The target is a glutathione S-transferase family protein from Kordiimonadaceae.

Target sequence: MSRTVYFVSGSPFAWRVMLALGLKGLDYQAKRLVFDEGDTQKPEYLALNPRGKVPTLVDGEVTVYESLAILAFLDRAYPDVPLLGETPADAALVWRRALEIDNYLASALTGAARPIFTQTFAGKEAEINENFAKVRAEIENTAGWLDGNDFMAGSAPTAVDVSLYPPLAMLRRVGPQLAGVPGIEANLPDFETDLPELAAWMKRVEALPGFDAAYPPHWREAA

Starting nanobody: QGQLVESGGGLVQPGGSLRLSCADAGSTEVFLAMGWYRQAPGKERELVARITGRGRTSYADFVKGRFTISRDNAKSTLYLQMNSLKPEDTAMYYCAKRVLREGWELTDYWGQGTRVTVSA

Predicted complex (target, then binder):
């Protein structure tokens, strides 16, 4: 076995790749890095990923980073479980929705959270709340993508599902704790109550092959 | 980054009172919650009381109205008023602060603790 994924626990982009590996039935070594310990900035890691970010996949002699590029590599190298669409129309749909997740949902999440986790919050409440409003709108938009199907681009999981699940799971975990922060009006939906079709979809993703192996380790550790 | 420093522990008789303080000096961090935890010898550390930045409080069942958590935001100091103390309250008491860090990581910072002993 020569397949290694470098990740930070809870990173949505790294989690995406690990979920995809699970769906394809591919074994891998999950090599955990810790951001606060500077792991992504060490020379050994920068030699694999000069951006100093996660994920990075090493598969034999191939090293690839950027999570969607990793998915494209996996689909070409291991085509038995396709994740990026088999027809031009399916590929266009899958790629468009995966990019919408990154460009609109993930972007707004970063904009909402960055002032909080860089500890530069004071005076930025309006900016944070504006970005949470965008997050809410994008979550509701993605619920519409199901359109009566079991998964986000049809009857089988694709890159859209593995791209969307991690940020939503993170919001489900962290969102309630934001209610205690003065000036923050995250107003994130309770998926079970407010978006039951999306909650049901999350349970279907949680039942997919390899899900448990991809679960963020620090979410299992004692609080 | 700030340092959490507890004080106010000591020896007290059953039925007595103590007020614990936790100074969060030099910190400007936004926090999700602060709390008091305790650890008796040979036992796991357990939550006693928690307060959010908005001032919402919660308490462990064993507190039964005897303790009150509060925070003075101007002084960046967390308090635990402990009344009607029992021998079972004997423990090291720790202050903790929960923040959101890079990578959406929930991180707890801990003080060094202050000892409370309740005995005749």
């Amino acid at each position: 076995m020569s397949r290694t994924v470098y990740f930070v626990s809870g990173s949505p982009f790294a989690w995406r790749v690990m979920l995809a590996l699970g769906l394809k039935g591919l074994d891998y070594q999950a090599k955990r890095l810790v951001f606060d310990e500077g792991d992504t900035q060490k020379p050994e890691y920068l030699a694999l990923n000069p951006r100093g970010k996660v994920p990075t996949l090493v598969d034999g002699e191939v090293t690839v980073y950027e999570s969607l590029a990793i998915l494209a590599f996996l689909d070409r190298a291991y085509p038995d479980v396709p994740l990026l669409g088999e027809t031009p129309a399916d590929a266009a749909l899958v790629w468009r929705r995966a990019l919408e997740i990154d460009n609109y949902l993930a972007s707004a999440l970063t904009g909402a959270a960055r002032p909080i986790f860089t500890q530069t919050f004071a005076g930025k409440e309006a900016e944070i709340n504006e970005n949470f409003a965008k997050v809410r709108a994008e979550i509701e938009n993605t619920a519409g993508w199901l359109d009566g199907n079991d998964f986000m681009a049809g009857s089988a999981p694709t890159a859209v599902d593995v791209s969307l699940y991690p940020p939503l799971a993170m919001l489900r975990r962290v969102g309630p704790q934001l209610a205690g922060v003065p000036g923050i009006e995250a107003n994130l939906p309770d998926f079970e109550t407010d978006l039951p079709e999306l909650a049901a979809w999350m349970k279907r993703v949680e039942a997919l092959p390899g899900f448990d192996a991809a679960y963020p380790p620090h979410w299992r550790e004692a609080a | 980054q700030g340092q959490l420093v507890e004080s106010g522990g000591g020896l007290v008789q059953p039925g007595g009172s103590l007020r614990l303080s936790c100074a969060d000096a030099g910190s400007t961090e936004v926090f999700l919650a602060m709390g008091w935890y305790r650890q008796a010898p040979g036992k796991e550390r357990e939550l006693v009381a928690r307060i959010t930045g908005r001032g919402r409080t919660s308490y462990a069942d064993f507190v039964k109205g005897r303790f009150t958590i509060s925070r003075d935001n101007a002084k960046s100091t967390l308090y635990l008023q402990m009344n009607s103390l029992k021998p079972e309250d004997t423990a090291m008491y720790y202050c903790a602060k929960r923040v959101l860090r890079e990578g959406w990581e929930l991180t707890d910072y801990w003080g060094q603790g202050t000892r409370v002993t309740v005995s005749a």

Every structure and binding outcome described here is computed rather than measured.

## Round 1: R98H, L100I, R101G

We begin in the binder's CDR3, numbering sequentially along each chain. Arg98 grazes target Gln177 and Ala223, Leu100 rests against target Ile116 and Val174, and Arg101 forms a salt bridge with target Asp36.

Put simply, R98H, L100I and R101G together are predicted to make this binder stick less tightly, so the starting design remains our template. The variant has no reliable pose. Losing the salt bridge is a plausible cost, but the three effects cannot be separated.

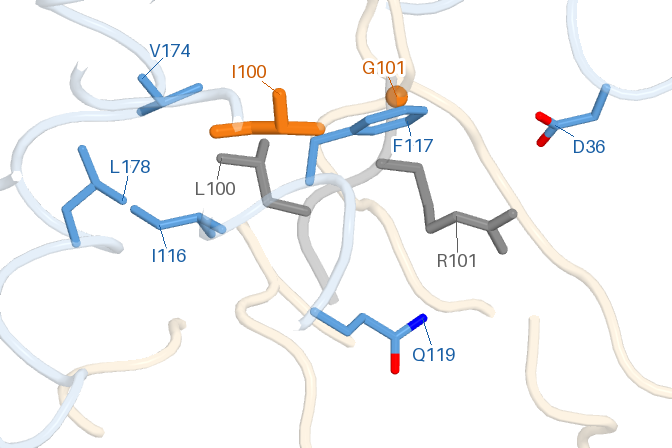
L100I and R101G near target Asp36, Ile116 and Val174, with old side chains gray, new ones orange and target residues blue. These views use one predicted model apiece and draw its polar contacts as dashes; the discussion ignores those that don't recur across predictions.

## Round 2: T52H, R101E, L106Y

Thr52 in CDR2 touches target Gly180, Arg101 pairs with target Asp36, and Leu106 in CDR3 lies against target Arg173, Val174 and Gln177.

The short version for T52H, R101E and L106Y: likely worse binding, and the template stays. The modelled placement is too uncertain to show new contacts. Glutamate could repel Asp36, though the other substitutions may contribute.

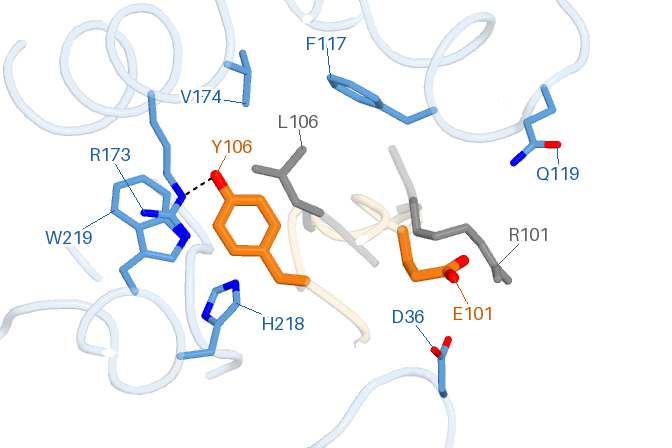
L106Y and R101E with target Asp36, Arg173 and Val174.

## Round 3: L32I

Leu32 in CDR1 just brushes target Gln177, Leu178 and Val181. L32I keeps its size but moves the branch nearer the backbone.

The predicted effect on binding is detrimental, so the template keeps leucine. No dependable pose emerges, and the contacts offer no explanation.

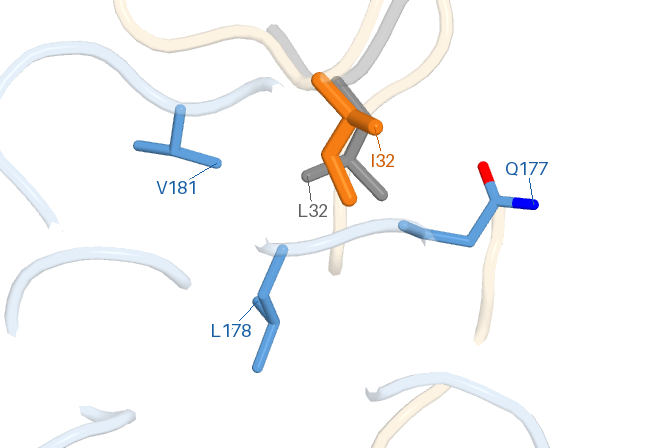
L32I beside target Gln177, Leu178 and Val181.

## Round 4: F31L, S58N, E102P

Phe31 in CDR1 hardly reaches target Val181, and Ser58 in CDR2 has no consistent partner. Glu102 in CDR3 lies against target Phe35 and Phe117.

Put simply, F31L, S58N and E102P are predicted to make the binder stick far more tightly, and this becomes the template.

Pro102 retains the Phe117 contact, while Leu31 and Asn58 stay peripheral. Elsewhere, binder Trp104 gains target Ile116 and Phe132, and Leu32 settles against target Gln177. Binder Glu29 loses target Gln119, and Leu100 leaves target Ile116 and Val174. Proline may stiffen the loop and suit an aromatic surface better than a carboxylate does, but no substitution can take sole credit.

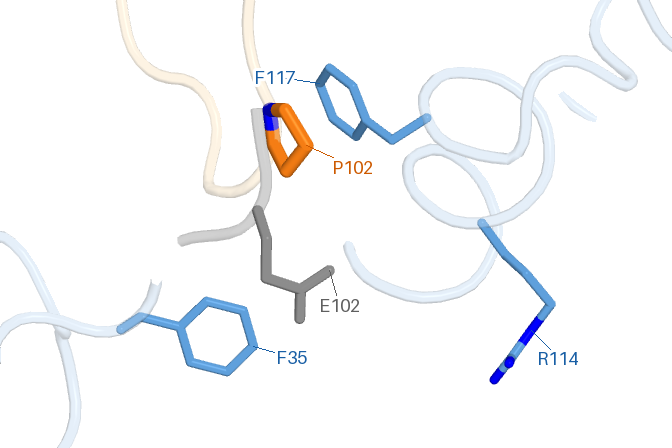
E102P with target Phe35, Arg114 and Phe117.

## Round 5: E105D, L106Y

In CDR3, Glu105 touches and hydrogen-bonds to target His218, while Leu106 covers target Arg173, Val174 and Gln177.

The short version for E105D with L106Y: likely better binding. Both carry forward.

Asp105 keeps the His218 interactions and adds a salt bridge to Arg173, and Tyr106 keeps leucine's partners. Binder Leu100 and Trp104 now reach target Leu178. Trp104 also gives up target Val174 and gains a hydrogen bond to the backbone of target Leu109. The shorter acid may position its charge better, and the ring may cover the helix more fully, although neither is tested alone.

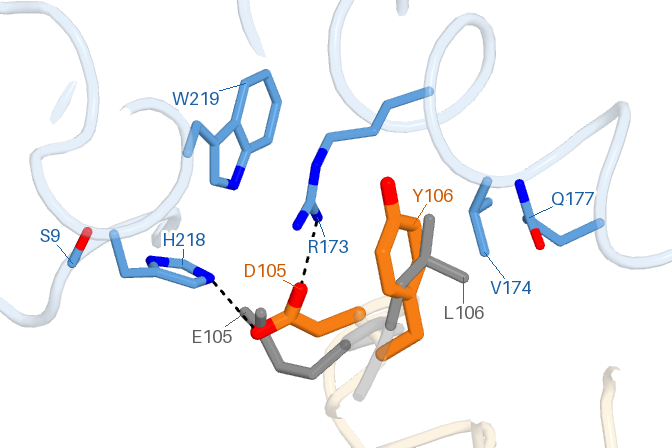
E105D and L106Y with target Arg173, Val174, Gln177 and His218.

## Round 6: G103R

G103R puts a long, charged side chain on a CDR3 glycine that only skims target Met170.

The computed effect on binding is unfavorable, and the template stands.

Arg103 meets target His218 through packing and a backbone hydrogen bond, and Trp104 picks up target Leu171, Val174 and Trp219. However, the binder loses Arg101's salt bridge, Pro102's contact with target Phe117 and Leu100's with target Leu178. Accommodating arginine seems to shift the loop at a cost the new contacts cannot repay.

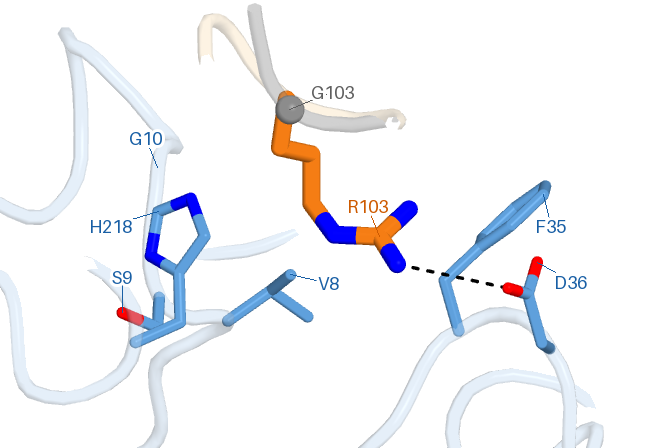
G103R near target Phe35, Asp36 and His218, with the old binder overlaid on the new pose.

## Round 7: R54A

Arg54 in CDR2 lies along target Gly180, Val181 and Pro182. It hydrogen-bonds to the target backbone at Ala179, Val181 and Ile184, and pairs with target Glu185.

Put simply, R54A is predicted to leave the binder sticking about as before. The template keeps arginine.

Ala54 preserves a main-chain hydrogen bond with Gly180 and still touches Gly180 and Pro182, while binder Val30 loses target Phe121. Arginine's polar contacts apparently add little, perhaps because they merely replace interactions with water.

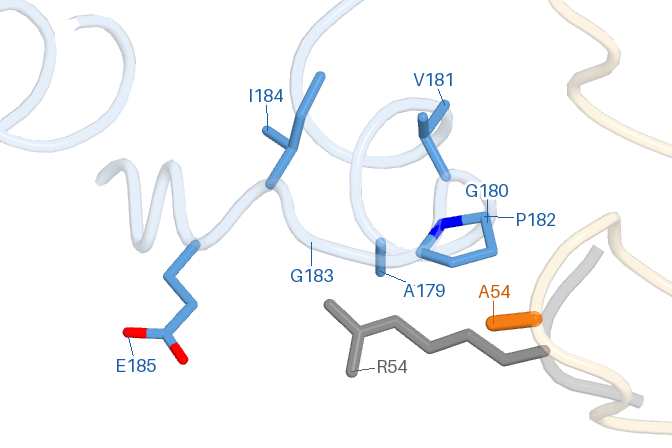
R54A against the target stretch from Ala179 to Glu185.

## Round 8: G53R, R98K

Gly53 in CDR2 hydrogen-bonds to target Gly180, backbone to backbone, and Arg98 lightly touches target Gln177.

The short version for G53R with R98K: likely much worse binding. Neither is kept.

The variant cannot be placed with confidence. I suspect that arginine obstructs the close backbone approach glycine allows, but R98K could share the blame.

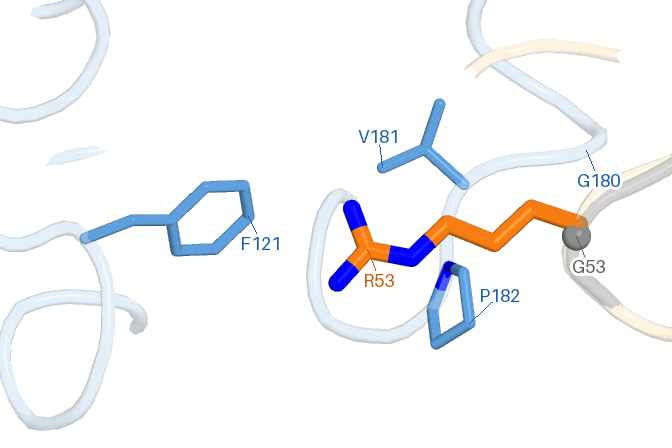
G53R near target Phe121, Gly180, Val181 and Pro182, with the variant overlaid on the template's pose.

## Round 9: R54S, R56S

Both CDR2 arginines become serine. Arg54 engages the target between Ala179 and Glu185, whereas Arg56 makes no lasting contact.

The predicted effect of R54S and R56S is roughly neutral, leaving the template unchanged.

Ser54 keeps the hydrogen bonds to target Ala179 and Gly180 and stays against Gly180 and Pro182. As with alanine, the main chain seems to matter more here than the charge.

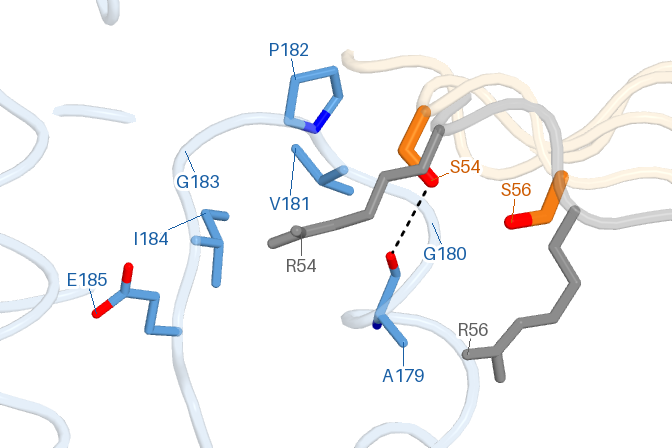
R54S and R56S with target Ala179 through Glu185.

## Round 10: W104F

Trp104 in CDR3 nestles among target Leu109, Ala112, Ala113, Ile116, Phe117, Phe132, Met170 and Leu178, and hydrogen-bonds to the Leu109 backbone.

Put simply, W104F is expected to make the binder stick far less tightly, so tryptophan stays.

Phe104 still occupies the pocket and adds target Leu171 and Val174, but loses Ala112, Ala113, Ile116, Phe117 and the hydrogen bond. Binder Leu100 gains target Ile116, and binder Trp110 gains target Ala223. The pocket probably rewards the indole's breadth and its NH donor, both missing from phenylalanine.

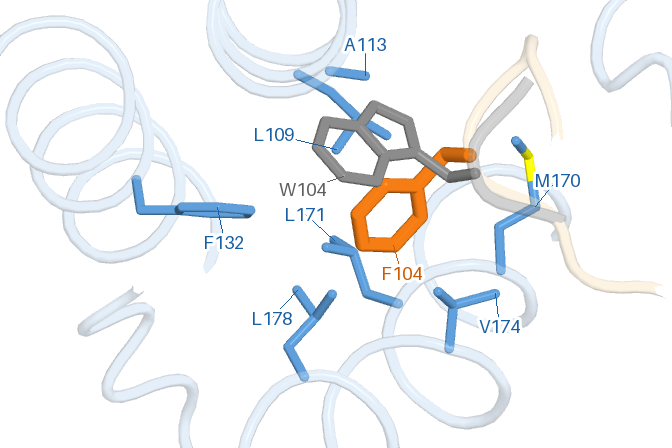
W104F among target Leu109, Ala113, Phe132, Met170 and Leu178.

## Round 11: D108S

Asp108, late in CDR3, has only a glancing contact with target Ala223.

The short version for D108S: likely no real change, and the template is retained. Ser108 finds no stable partner, suggesting that this position contributes little to the interface.

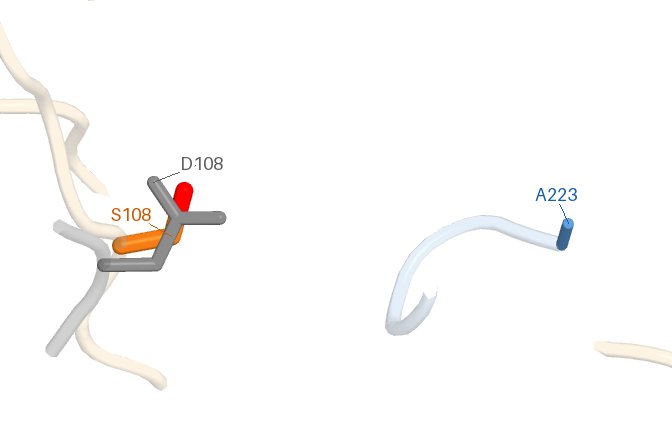
D108S with target Ala223.

## Round 12: R101E

R101E, now on its own, reverses the charge of the CDR3 residue paired with target Asp36.

Its predicted effect on binding is strongly detrimental, and the template keeps Arg101.

Glu101 sits close to Asp36, and binder Val30 loses target Phe121. Exchanging attraction for repulsion is the likely cause, and may also account for part of round 2's result.

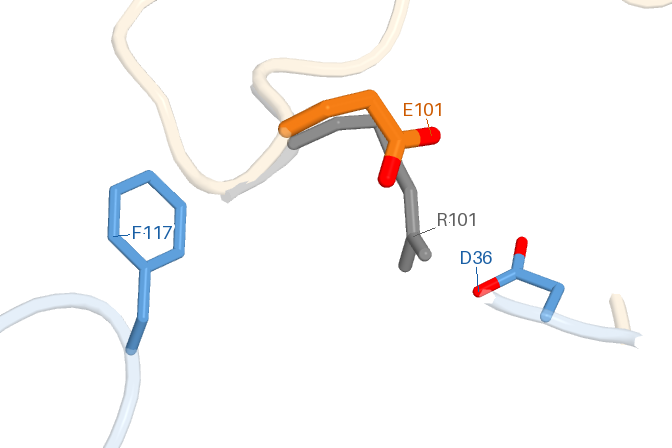
R101E with target Asp36 and Phe117.

## Round 13: L32I

L32I returns on the current template, where CDR1's Leu32 rests against target Gln177.

Put simply, the binder is now predicted to stick more tightly, and Ile32 joins the template.

Isoleucine touches the same Gln177, so the contacts do not explain the gain. Since this substitution fares worse in round 3, its effect appears to depend on the surroundings created in rounds 4 and 5.

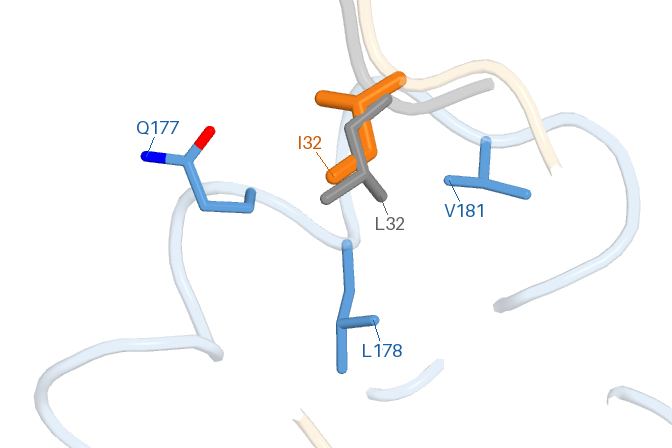
L32I with target Gln177, Leu178 and Val181.

## Round 14: G103N, Y106D

In CDR3, Gly103 grazes target Met170, and Tyr106 lies across target Arg173, Val174 and Gln177.

The short version for G103N with Y106D: likely far worse binding, so neither is adopted.

There is no trustworthy pose to inspect. Aspartate would replace a broad packing surface with a small charged group, and asparagine might strain the loop. Either or both could be responsible.

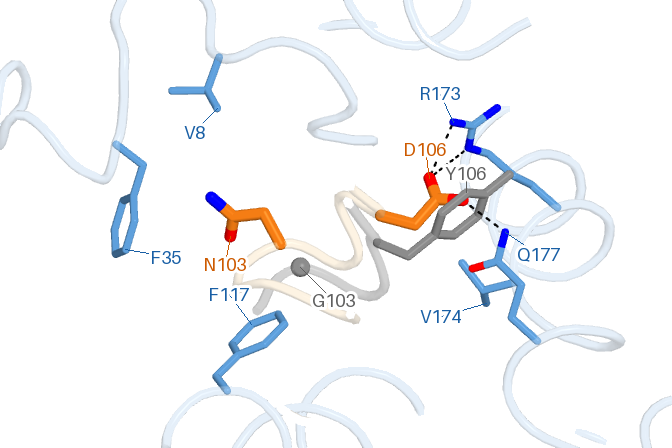
Y106D and G103N with target Phe35, Phe117, Arg173, Val174 and Gln177.

## What this target wants

The best design comes from round 13 and carries F31L, L32I, S58N, E102P, E105D and L106Y. It is predicted to bind far better than the starting nanobody, with a confidently modelled interface.

Final nanobody: QGQLVESGGGLVQPGGSLRLSCADAGSTEVLIAMGWYRQAPGKERELVARITGRGRTNYADFVKGRFTISRDNAKSTLYLQMNSLKPEDTAMYYCAKRVLRPGWDYTDYWGQGTRVTVSA

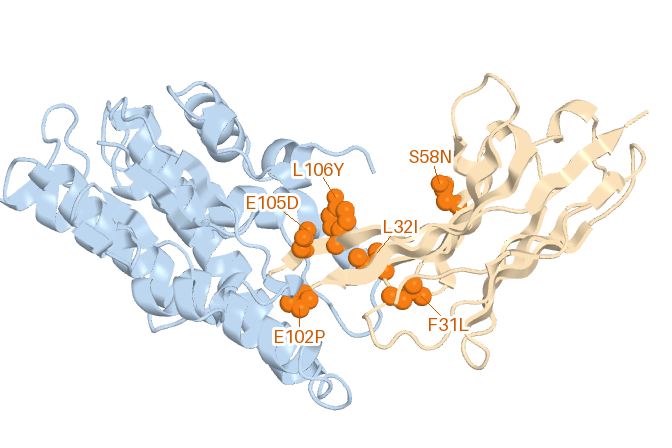
The final complex, with the target pale blue, the binder pale orange and the substituted side chains as orange spheres.

The predictions favor an interface carried mainly by CDR3. The clearest preferences are tryptophan at binder position 104, filling a hydrophobic pocket and bonding to the backbone of target Leu109, and arginine at 101, opposite target Asp36. Grouped substitutions also support proline at 102 against target Phe117, aspartate at 105 beside target Arg173 and His218, and tyrosine at 106 across the helix bearing Arg173.

In CDR2, the models favor a close backbone approach to target Gly180, with glycine at 53, while arginine, alanine and serine serve about equally at 54. In CDR1, isoleucine at 32 against target Gln177 is favored in the later template but not in the starting one.

The predictions argue against an acid at 101, shrinking Trp104 to phenylalanine, and arginine at 103. Arginine at 53, asparagine at 103 and aspartate at 106 also look risky, though each appears only alongside another substitution.